The target was a DUF1413 domain-containing protein from Psychrilyobacter.

Target sequence: MEAYLEVALKEIKQLKSGENFTLQELFKNYEWESLDIMKRTTLERMFLHAVESGEAQGIIILKKNQEGQQVYQKE

Starting nanobody, numbered sequentially along the chain: QVQLQESGGGLVQPGGSLRLSCAASGFISSVVQYRWYRQAPGEEREFVAFIAVRYGTTNYADSVKGRFTISRDNGKNTLYLQMNSLKPEDTAVYFCVANGREDDPSWGQGTQVTVSS

Modelled complex:
């Protein structure tokens, strides 16, 4: 799971200012679909923690979307 | 659900200092991050400073690093921005912002800072 988190932390550096995203959107479809529900939940929790702590710099937390996914915004 | 009220703005000479305050009330237990933004006339809002509620981690815009310090008083639910070595370019309305997991960000109404001779 830490390798997946590192990928996510890399991908957010490439985002443009003002871009909204979910964790799922940082991965190719086949990468995300290879994770079972428990692994997706763990990764979502790990990424949220990285954002809240400031490790994932320049990321704003927004409310969840209609699908229940946490939404983020690049500053 | 979170109400924010800024204070402490005013007119100051270049090189001077101000301390802004932001009083948070309402459902503040939901807040995970606080930020300061500023907006000069005719410009877009600009990020200034960030603090993580639980972890205390801070980050700053390059334009204010070494001059501004964000902090919190846990007992008073108050966010601060200490601004030193102020420049005319720092003239703006300053907003405090609260970010939580469940709601979009809450914004204060802003406080004017004017740096002029």
């Amino acid at each position: 799971m830490e390798a997946y988190l590192e990928v996510a932390l890399k991908e957010i550096k490439q985002l443009k200012s003002g871009e909204n995203f979910t964790l799922q959107e940082l991965f190719k479809n086949y990468e995300w679909e290879s994770l079972d529900i428990m692994k997706r939940t763990t990764l979502e929790r790990m990424f949220l923690h990285a954002v809240e702590s400031g490790e994932a710099q320049g990321i704003i937390i927004l409310k969840k979307n209609q699908e229940g996914q946490q939404v983020y915004q690049k500053e | 659900q979170v109400q924010l009220q800024e204070s402490g703005g005013g007119l100051v000479q270049p090189g001077g200092s101000l301390r802004l305050s932001c009083a948070a009330s309402g459902f503040i237990s939901s807040v995970v991050q606080y930020r300061w933004y500023r907006q000069a006339p005719g410009e877009e809002r600009e990020f200034v400073a960030f603090i993580a509620v639980r972890y205390g981690t801070t980050n700053y815009a390059d334009s204010v690093k070494g001059r501004f310090t964000i902090s919190r008083d846990n007992g008073k639910n108050t966010l601060y921005l200490q601004m030193n070595s102020l420049k005319p370019e720092d003239t703006a309305v300053y907003f405090c912002v609260a970010n939580g997991r469940e709601d979009d960000p809450s914004w204060g109404q802003g406080t004017q800072v004017t740096v002029s001779s």

All structures and outcomes described here were predicted by a model, and none was measured in an experiment.

The first variant, R35K + N59S, was computed to be unfavorable relative to the starting nanobody, which remained the baseline. In the binder's CDR1, R35 had formed a salt bridge with target E75, hydrogen bonded to the backbone of I59 and rested against I60. Binder N59, in CDR2, had hydrogen bonded to target Q57. Lysine keeps the charge but lacks arginine's broad set of hydrogen bond donors, and serine is shorter than asparagine, so either substitution could have cost a polar contact. The model could not place the variant with confidence, leaving its new contacts unknown.

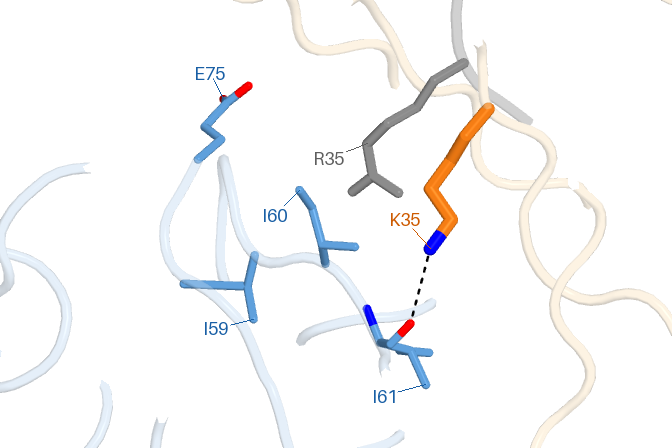
R35K is shown near target I59, I60, I61 and E75, with the old side chain in gray, the new one in orange and the target's residues in blue. Each close-up shows one of several predicted models, with close polar atoms joined by dashes; the text follows the consensus of the predictions, so the two can differ.

Q33E + Y55Q + P105V was less likely to bind than the baseline, by the model. Binder Q33 in CDR1 had hydrogen bonded to the backbone of target V51, Y55 in CDR2 had lain across target H49, E52 and S53, and P105 in CDR3 had touched target L62. No reliable complex emerged. A glutamate at position 33 may have been repelled by target E52, but with all three loops altered, the cause stayed open.

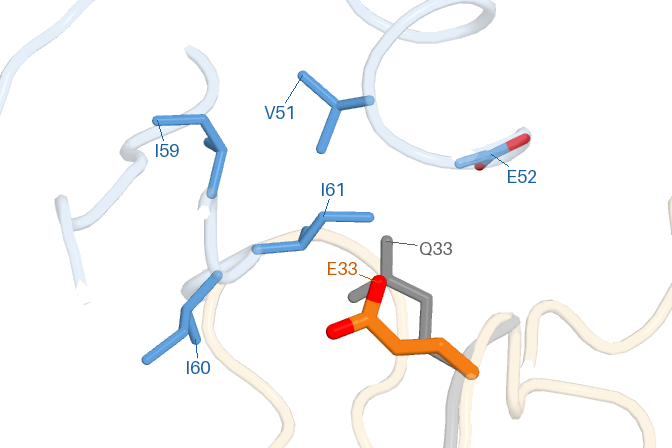
Q33E is overlaid on the baseline pose beside target V51, E52 and I61.

The pair Q33R + G100L was also computed to be unfavorable. Binder Q33 had packed against target I61, which G100 in CDR3 only grazed. The variant had no dependable binding geometry. Larger side chains may have crowded this spot, or CDR3 may have needed the backbone freedom of glycine.

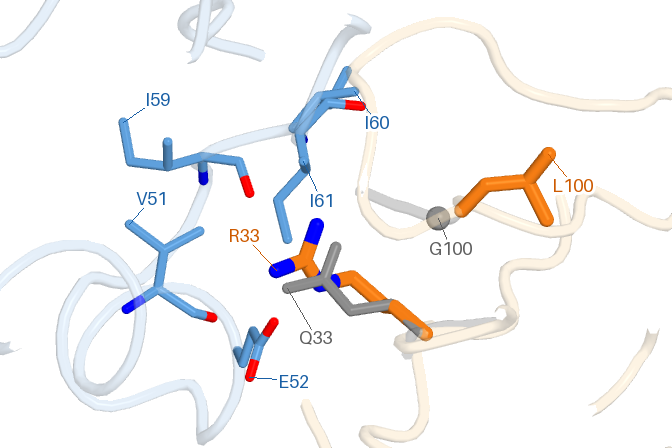
Q33R and G100L are laid onto the baseline pose near target V51, E52 and I61.

With Q33K + Y55K, the model found binding less likely. The substitutions removed the amide that had bonded to the backbone of target V51 and the tyrosine that had bonded to target H49. Lysines might seem good partners for the nearby target E52, but a flexible, exposed charge often gains little over staying in water, and no convincing arrangement was found.

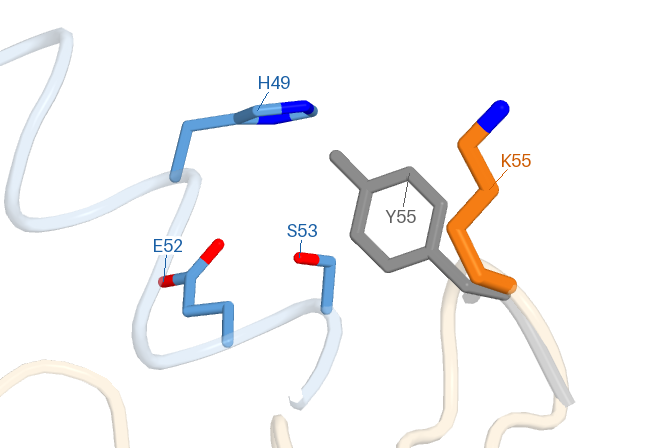
Y55K is superimposed on the baseline pose with target H49, E52 and S53.

V32N + Q33V + F50H came out as unfavorable in the calculation. Binder V32 in CDR1 had leaned on target E52, and F50 in CDR2 had covered target G54. Both became more polar, while valine at position 33 could offer no side-chain hydrogen bond to the target backbone. The variant's placement was uncertain, so poorer packing and a lost bond were both possible explanations.

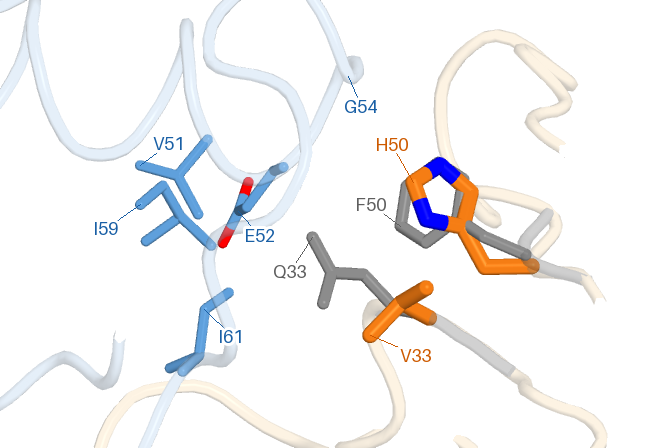
Q33V and F50H appear on the baseline pose with target V51, E52, G54 and I61.

By the model, Y55Q + T57L + N99W was less likely to bind. Besides losing the ring at position 55, CDR2 lost the hydroxyl of T57, a residue that had hydrogen bonded to the backbone of target S53. In CDR3, N99 had only brushed target I60 and I61, though light contact need not mean room for tryptophan. No trustworthy structure was available to separate these effects.

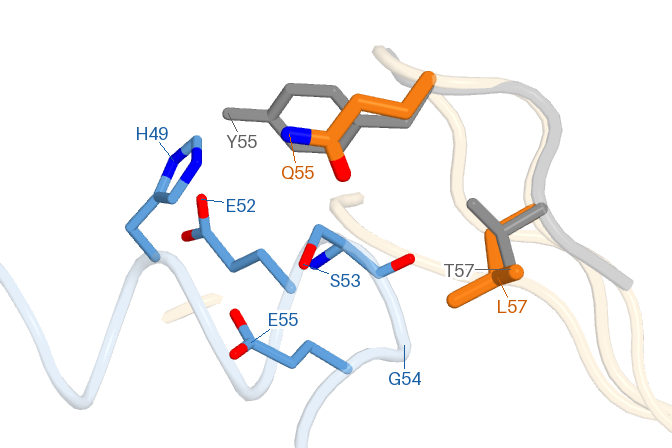
Y55Q and T57L are overlaid on the baseline pose beside target H49, E52, S53 and G54.

D104E + P105I, both in CDR3, was computed to be unfavorable. Binder D104 had lain against target K63, and P105 against target L62. The substitutions preserved negative charge and hydrophobicity, respectively, yet the model no longer settled on a complex. The shorter reach of aspartate or the rigidity of proline may have mattered.

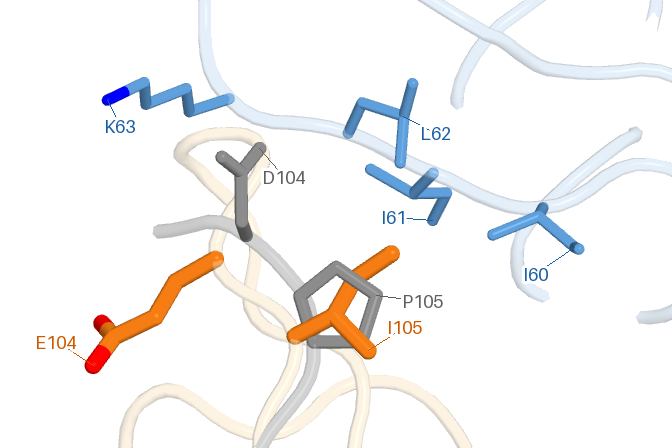
D104E and P105I are laid onto the baseline pose along target I60, I61, L62 and K63.

R35Y + A52G + N99R made binding less likely, by the model. Tyrosine could not reproduce the salt bridge from binder R35 to target E75, and glycine removed the CDR2 methyl group that had touched target S53. A new arginine at position 99 did not rescue the combination, which had no well-defined position on the target.

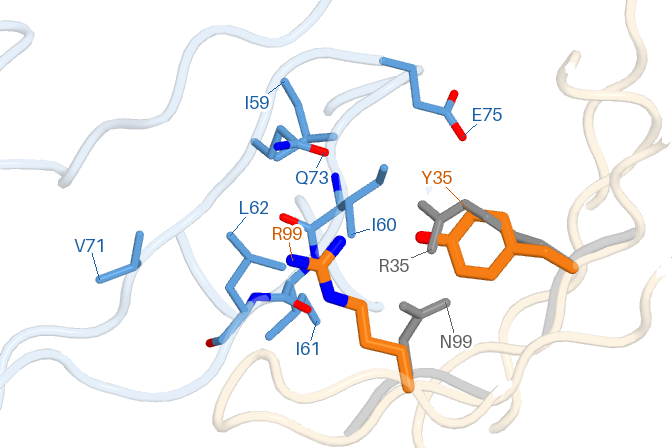
R35Y and N99R are shown on the baseline pose near target I59, I60, I61 and E75.

V31I + E102D + D103T was computed to be favorable and became the baseline. In CDR3, E102 had barely reached target K63, whereas the shorter D102 packed against target K64, a suitable neighbor for an acid. Binder T103 made only glancing contact, as D103 had, and position 31 in CDR1 had no consistent partner before or after. Elsewhere, binder N99 gained packing and a hydrogen bond to the backbone at target I61, and P105 met target I60, although R101 lost its contact with target L48. This suggested that CDR3 had reseated as a whole, and no single substitution could be credited.

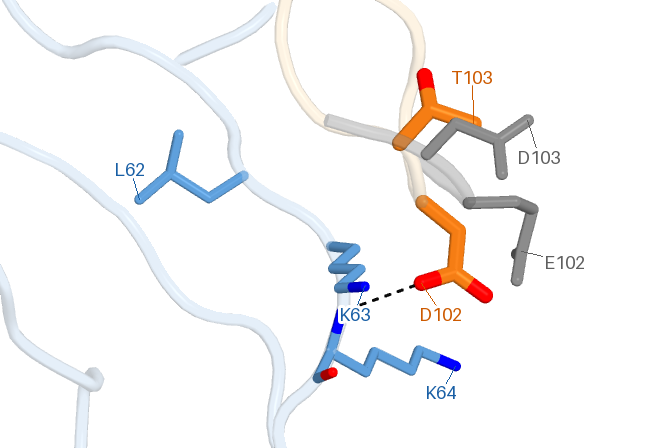
E102D and D103T are shown with target L62, K63 and K64.

Against this new baseline, R101M + D104Q + P105W was far less likely to bind, by the model. Binder R101 had formed a salt bridge with target E52, D104 had hydrogen bonded to the backbone of target K63, and P105 had sat on target I60. Removing both charges while replacing proline with a bulky residue plausibly disrupted the fit of CDR3, and no credible complex remained.

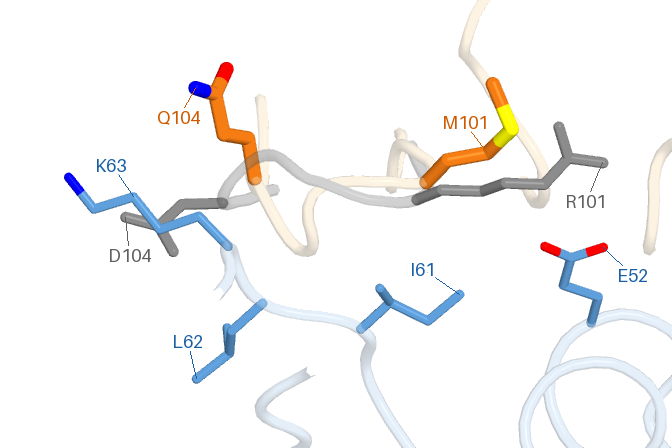
R101M and D104Q are superimposed on the baseline pose with target E52, I61, L62 and K63.

A52N + D102E was computed to be strongly unfavorable. Binder A52 had fitted against target S53, where asparagine may have been too large. The other substitution restored the original glutamate and may have undone the contact with target K64. Because the two came together and the variant could not be placed reliably, this did not prove that D102 explained the earlier gain.

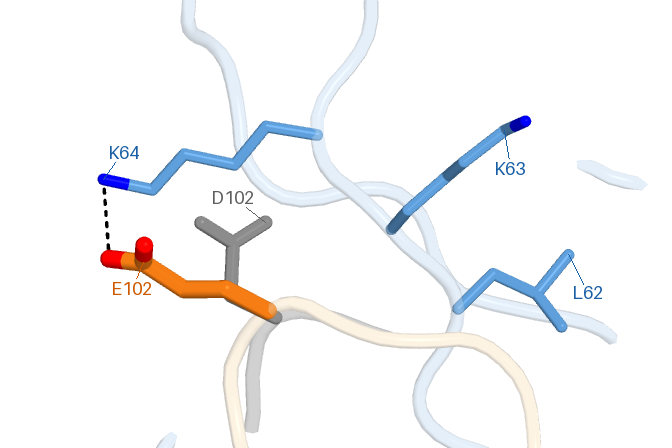
D102E is shown beside target L62, K63 and K64.

The model rated V32Y + T57M + D104M much less likely to bind. Binder T57 and D104 had hydrogen bonded to the target backbone at S53 and K63, a role for which methionine is poorly suited. Tyrosine also put a large ring where the compact V32 had met target E52. Any of these could have explained the lack of a clear binding mode.

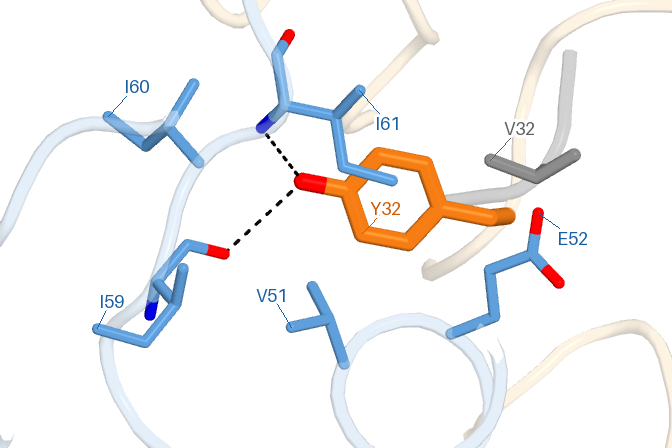
V32Y is shown near target V51, E52 and I61.

For R35Y + Y55F, the computed effect was highly unfavorable, and the new contacts could not be established. Phenylalanine kept the ring at binder position 55 but dropped the hydroxyl available to target H49. Tyrosine at position 35 again removed the salt bridge with target E75. That was the more drastic chemical change and so the likelier cause, although it was never tested alone.

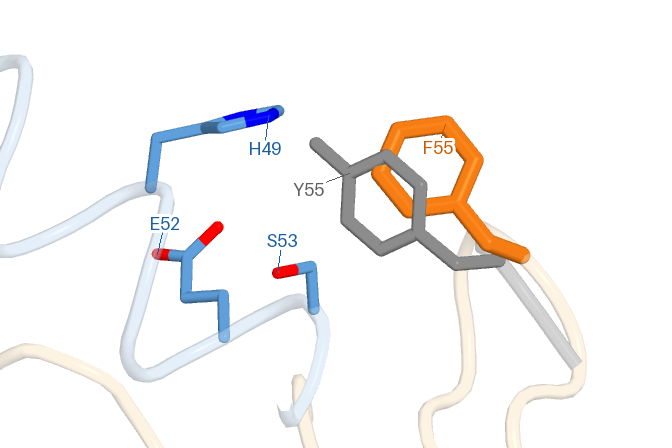
Y55F is overlaid on the baseline pose next to target H49, E52 and S53.

F50Y + Y55I + N99V left the nanobody far less likely to bind, by the model. Valine had no polar side chain to continue the bond from binder N99 to the backbone of target I61, and isoleucine could not bond to target H49 as Y55 had. The added hydroxyl at position 50 may also have fitted poorly against target G54. With the complex unresolved, these remained inferences.

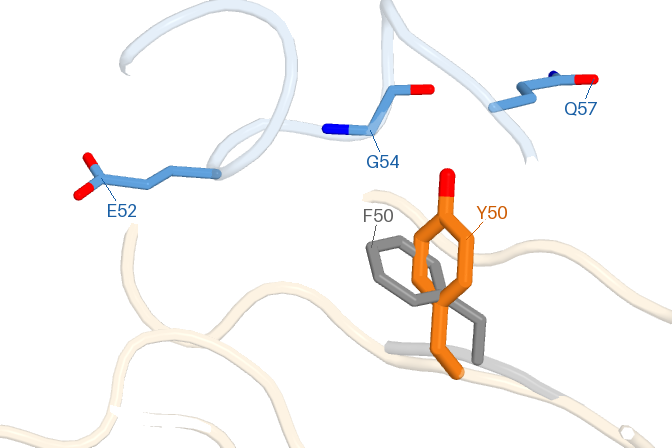
F50Y is shown with target E52, G54 and Q57.

N99Y + D102T + D104G was computed to be very unfavorable. The replaced CDR3 residues had followed one stretch of the target, with N99 at I61, D104 at K63 and D102 at K64. The variant stripped the acids from beside those lysines and exchanged a small amide for a ring. It had no secure placement, perhaps because that polar match was gone.

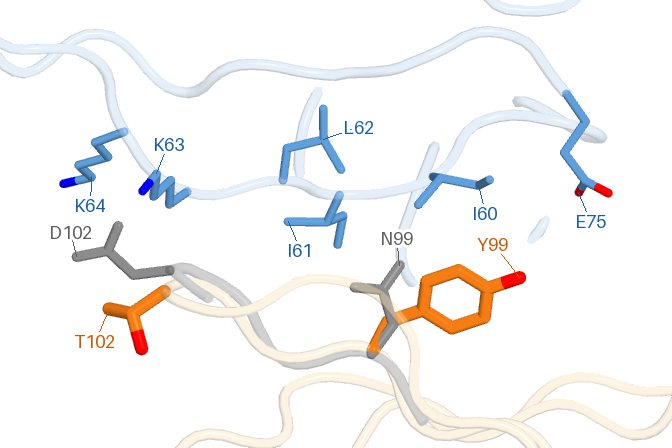
N99Y and D102T are shown along target I60 through K64.

S30G + T57S + T103V was more likely to bind, by the model, and all three substitutions entered the baseline. Binder S57 kept the hydrogen bond to the backbone of target S53, suggesting that threonine's methyl group was dispensable. Binder V103 still only skimmed target I61, L62 and K63, and position 30 in CDR1 stayed without a stable contact. Binder N59 gained a hydrogen bond to the backbone of target G54, while N99 lost its packing on target I61 and the backbone of R101 lost a bond to target Q70. These mixed changes did not clearly explain the gain.

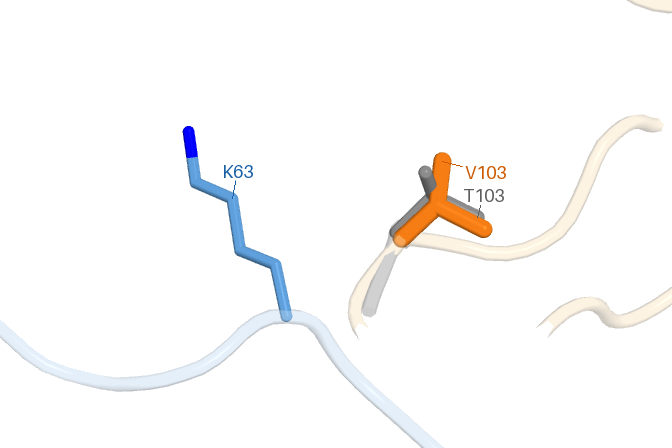
T103V is shown next to target K63.

On that background, Y55N + P105W was computed to be strongly unfavorable. Binder Y55 had covered target H49, E52 and S53, and P105 had been resting on target L62 in this baseline. The model gave no firm structure for the variant. Asparagine may have been too polar for the helix surface, or tryptophan may have distorted the end of CDR3.

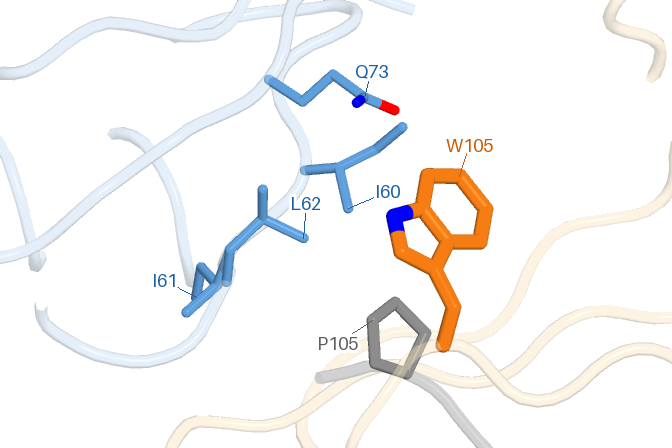
P105W is shown among target I60, I61, L62 and Q73.

Binding was much less likely, by the model, with V32Y + Q33M + D102W. Binder V32 and Q33 had both pressed against target E52, with Q33 bonding to the backbone of V51 and E52, and binder D102 had bonded to the backbone of target K64. The variant could not be positioned with any certainty, plausibly because it added bulk while removing well-placed polar groups.

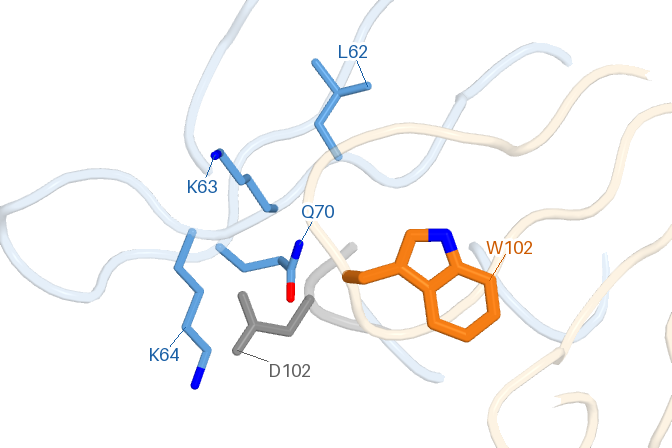
D102W is laid onto the baseline pose near target L62, K63, K64 and Q70.

Q33N + Y55L was computed to be favorable and was carried forward. Binder N33 kept the hydrogen bond to the backbone of target E52, though it gave up the bond to V51 and the packing on E52. Unlike the earlier replacements at this position, it preserved the amide. Binder L55 only grazed target S53, losing the tyrosine's packing and its bond to H49, while N99 regained packing on target I61. The contacts did not readily account for the improvement, but Y55 was evidently dispensable here, even though every earlier variant that replaced it had fared worse.

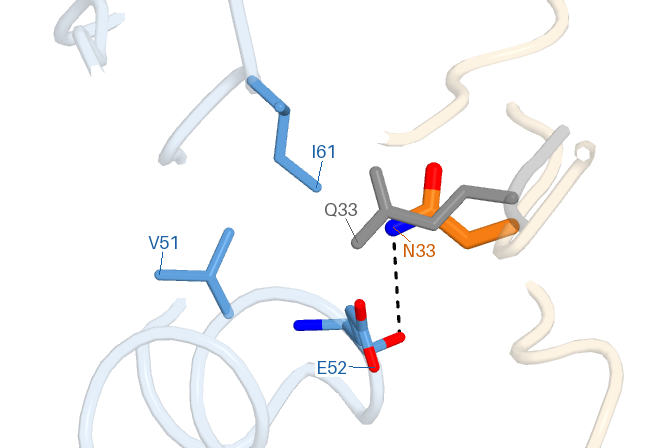
Q33N is shown with target V51, E52 and I61.

That variant was the best overall, carrying S30G + V31I + Q33N + Y55L + T57S + E102D + D103V relative to the start. It was far more likely to bind than the starting nanobody, by the model, although confidence in its predicted interface was only moderate.

Final sequence: QVQLQESGGGLVQPGGSLRLSCAASGFISGIVNYRWYRQAPGEEREFVAFIAVRLGSTNYADSVKGRFTISRDNGKNTLYLQMNSLKPEDTAVYFCVANGRDVDPSWGQGTQVTVSS

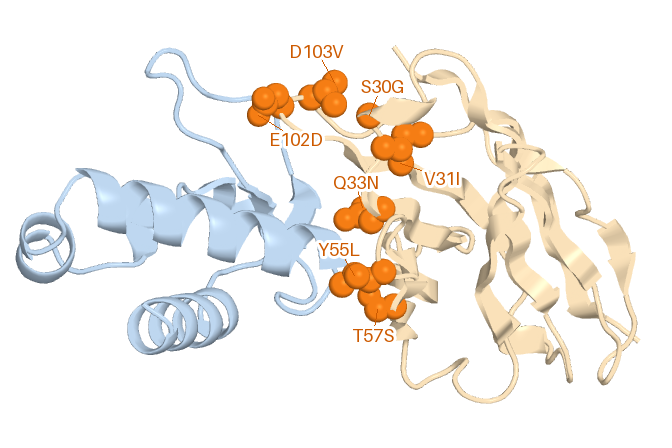
The whole final complex is shown with the target in pale blue, the binder in pale orange and the side chains that differ from the start as orange spheres.

Taken together, the predictions favored a binder that met this target's exposed backbone with compact polar side chains. These were an amide at binder position 33 for target E52, a small hydroxyl residue at 57 for target S53, asparagine at 99 for target I61 and aspartate at 104 for target K63. Complementary charges surrounded those bonds, with binder R35 paired to target E75, R101 paired to target E52, and D102 beside target K64. Framework Y37 added a hydrogen bond to target E75, and binder N59 bonded to target Q57.

For packing, the favored designs kept modest nonpolar residues at binder V32, A52 and P105, and the F50 ring over target S53 and G54. Binder positions 30, 31 and 103 made little contact and accepted change, and position 55 accepted leucine alongside N33. The predictions disfavored variants that removed either interface arginine, gave up the amide at 33 or 99, replaced D104 or P105, or put large side chains at 32, 100 or 102. Because substitutions always came in groups, these preferences were patterns across variants, and none was established for a single residue alone.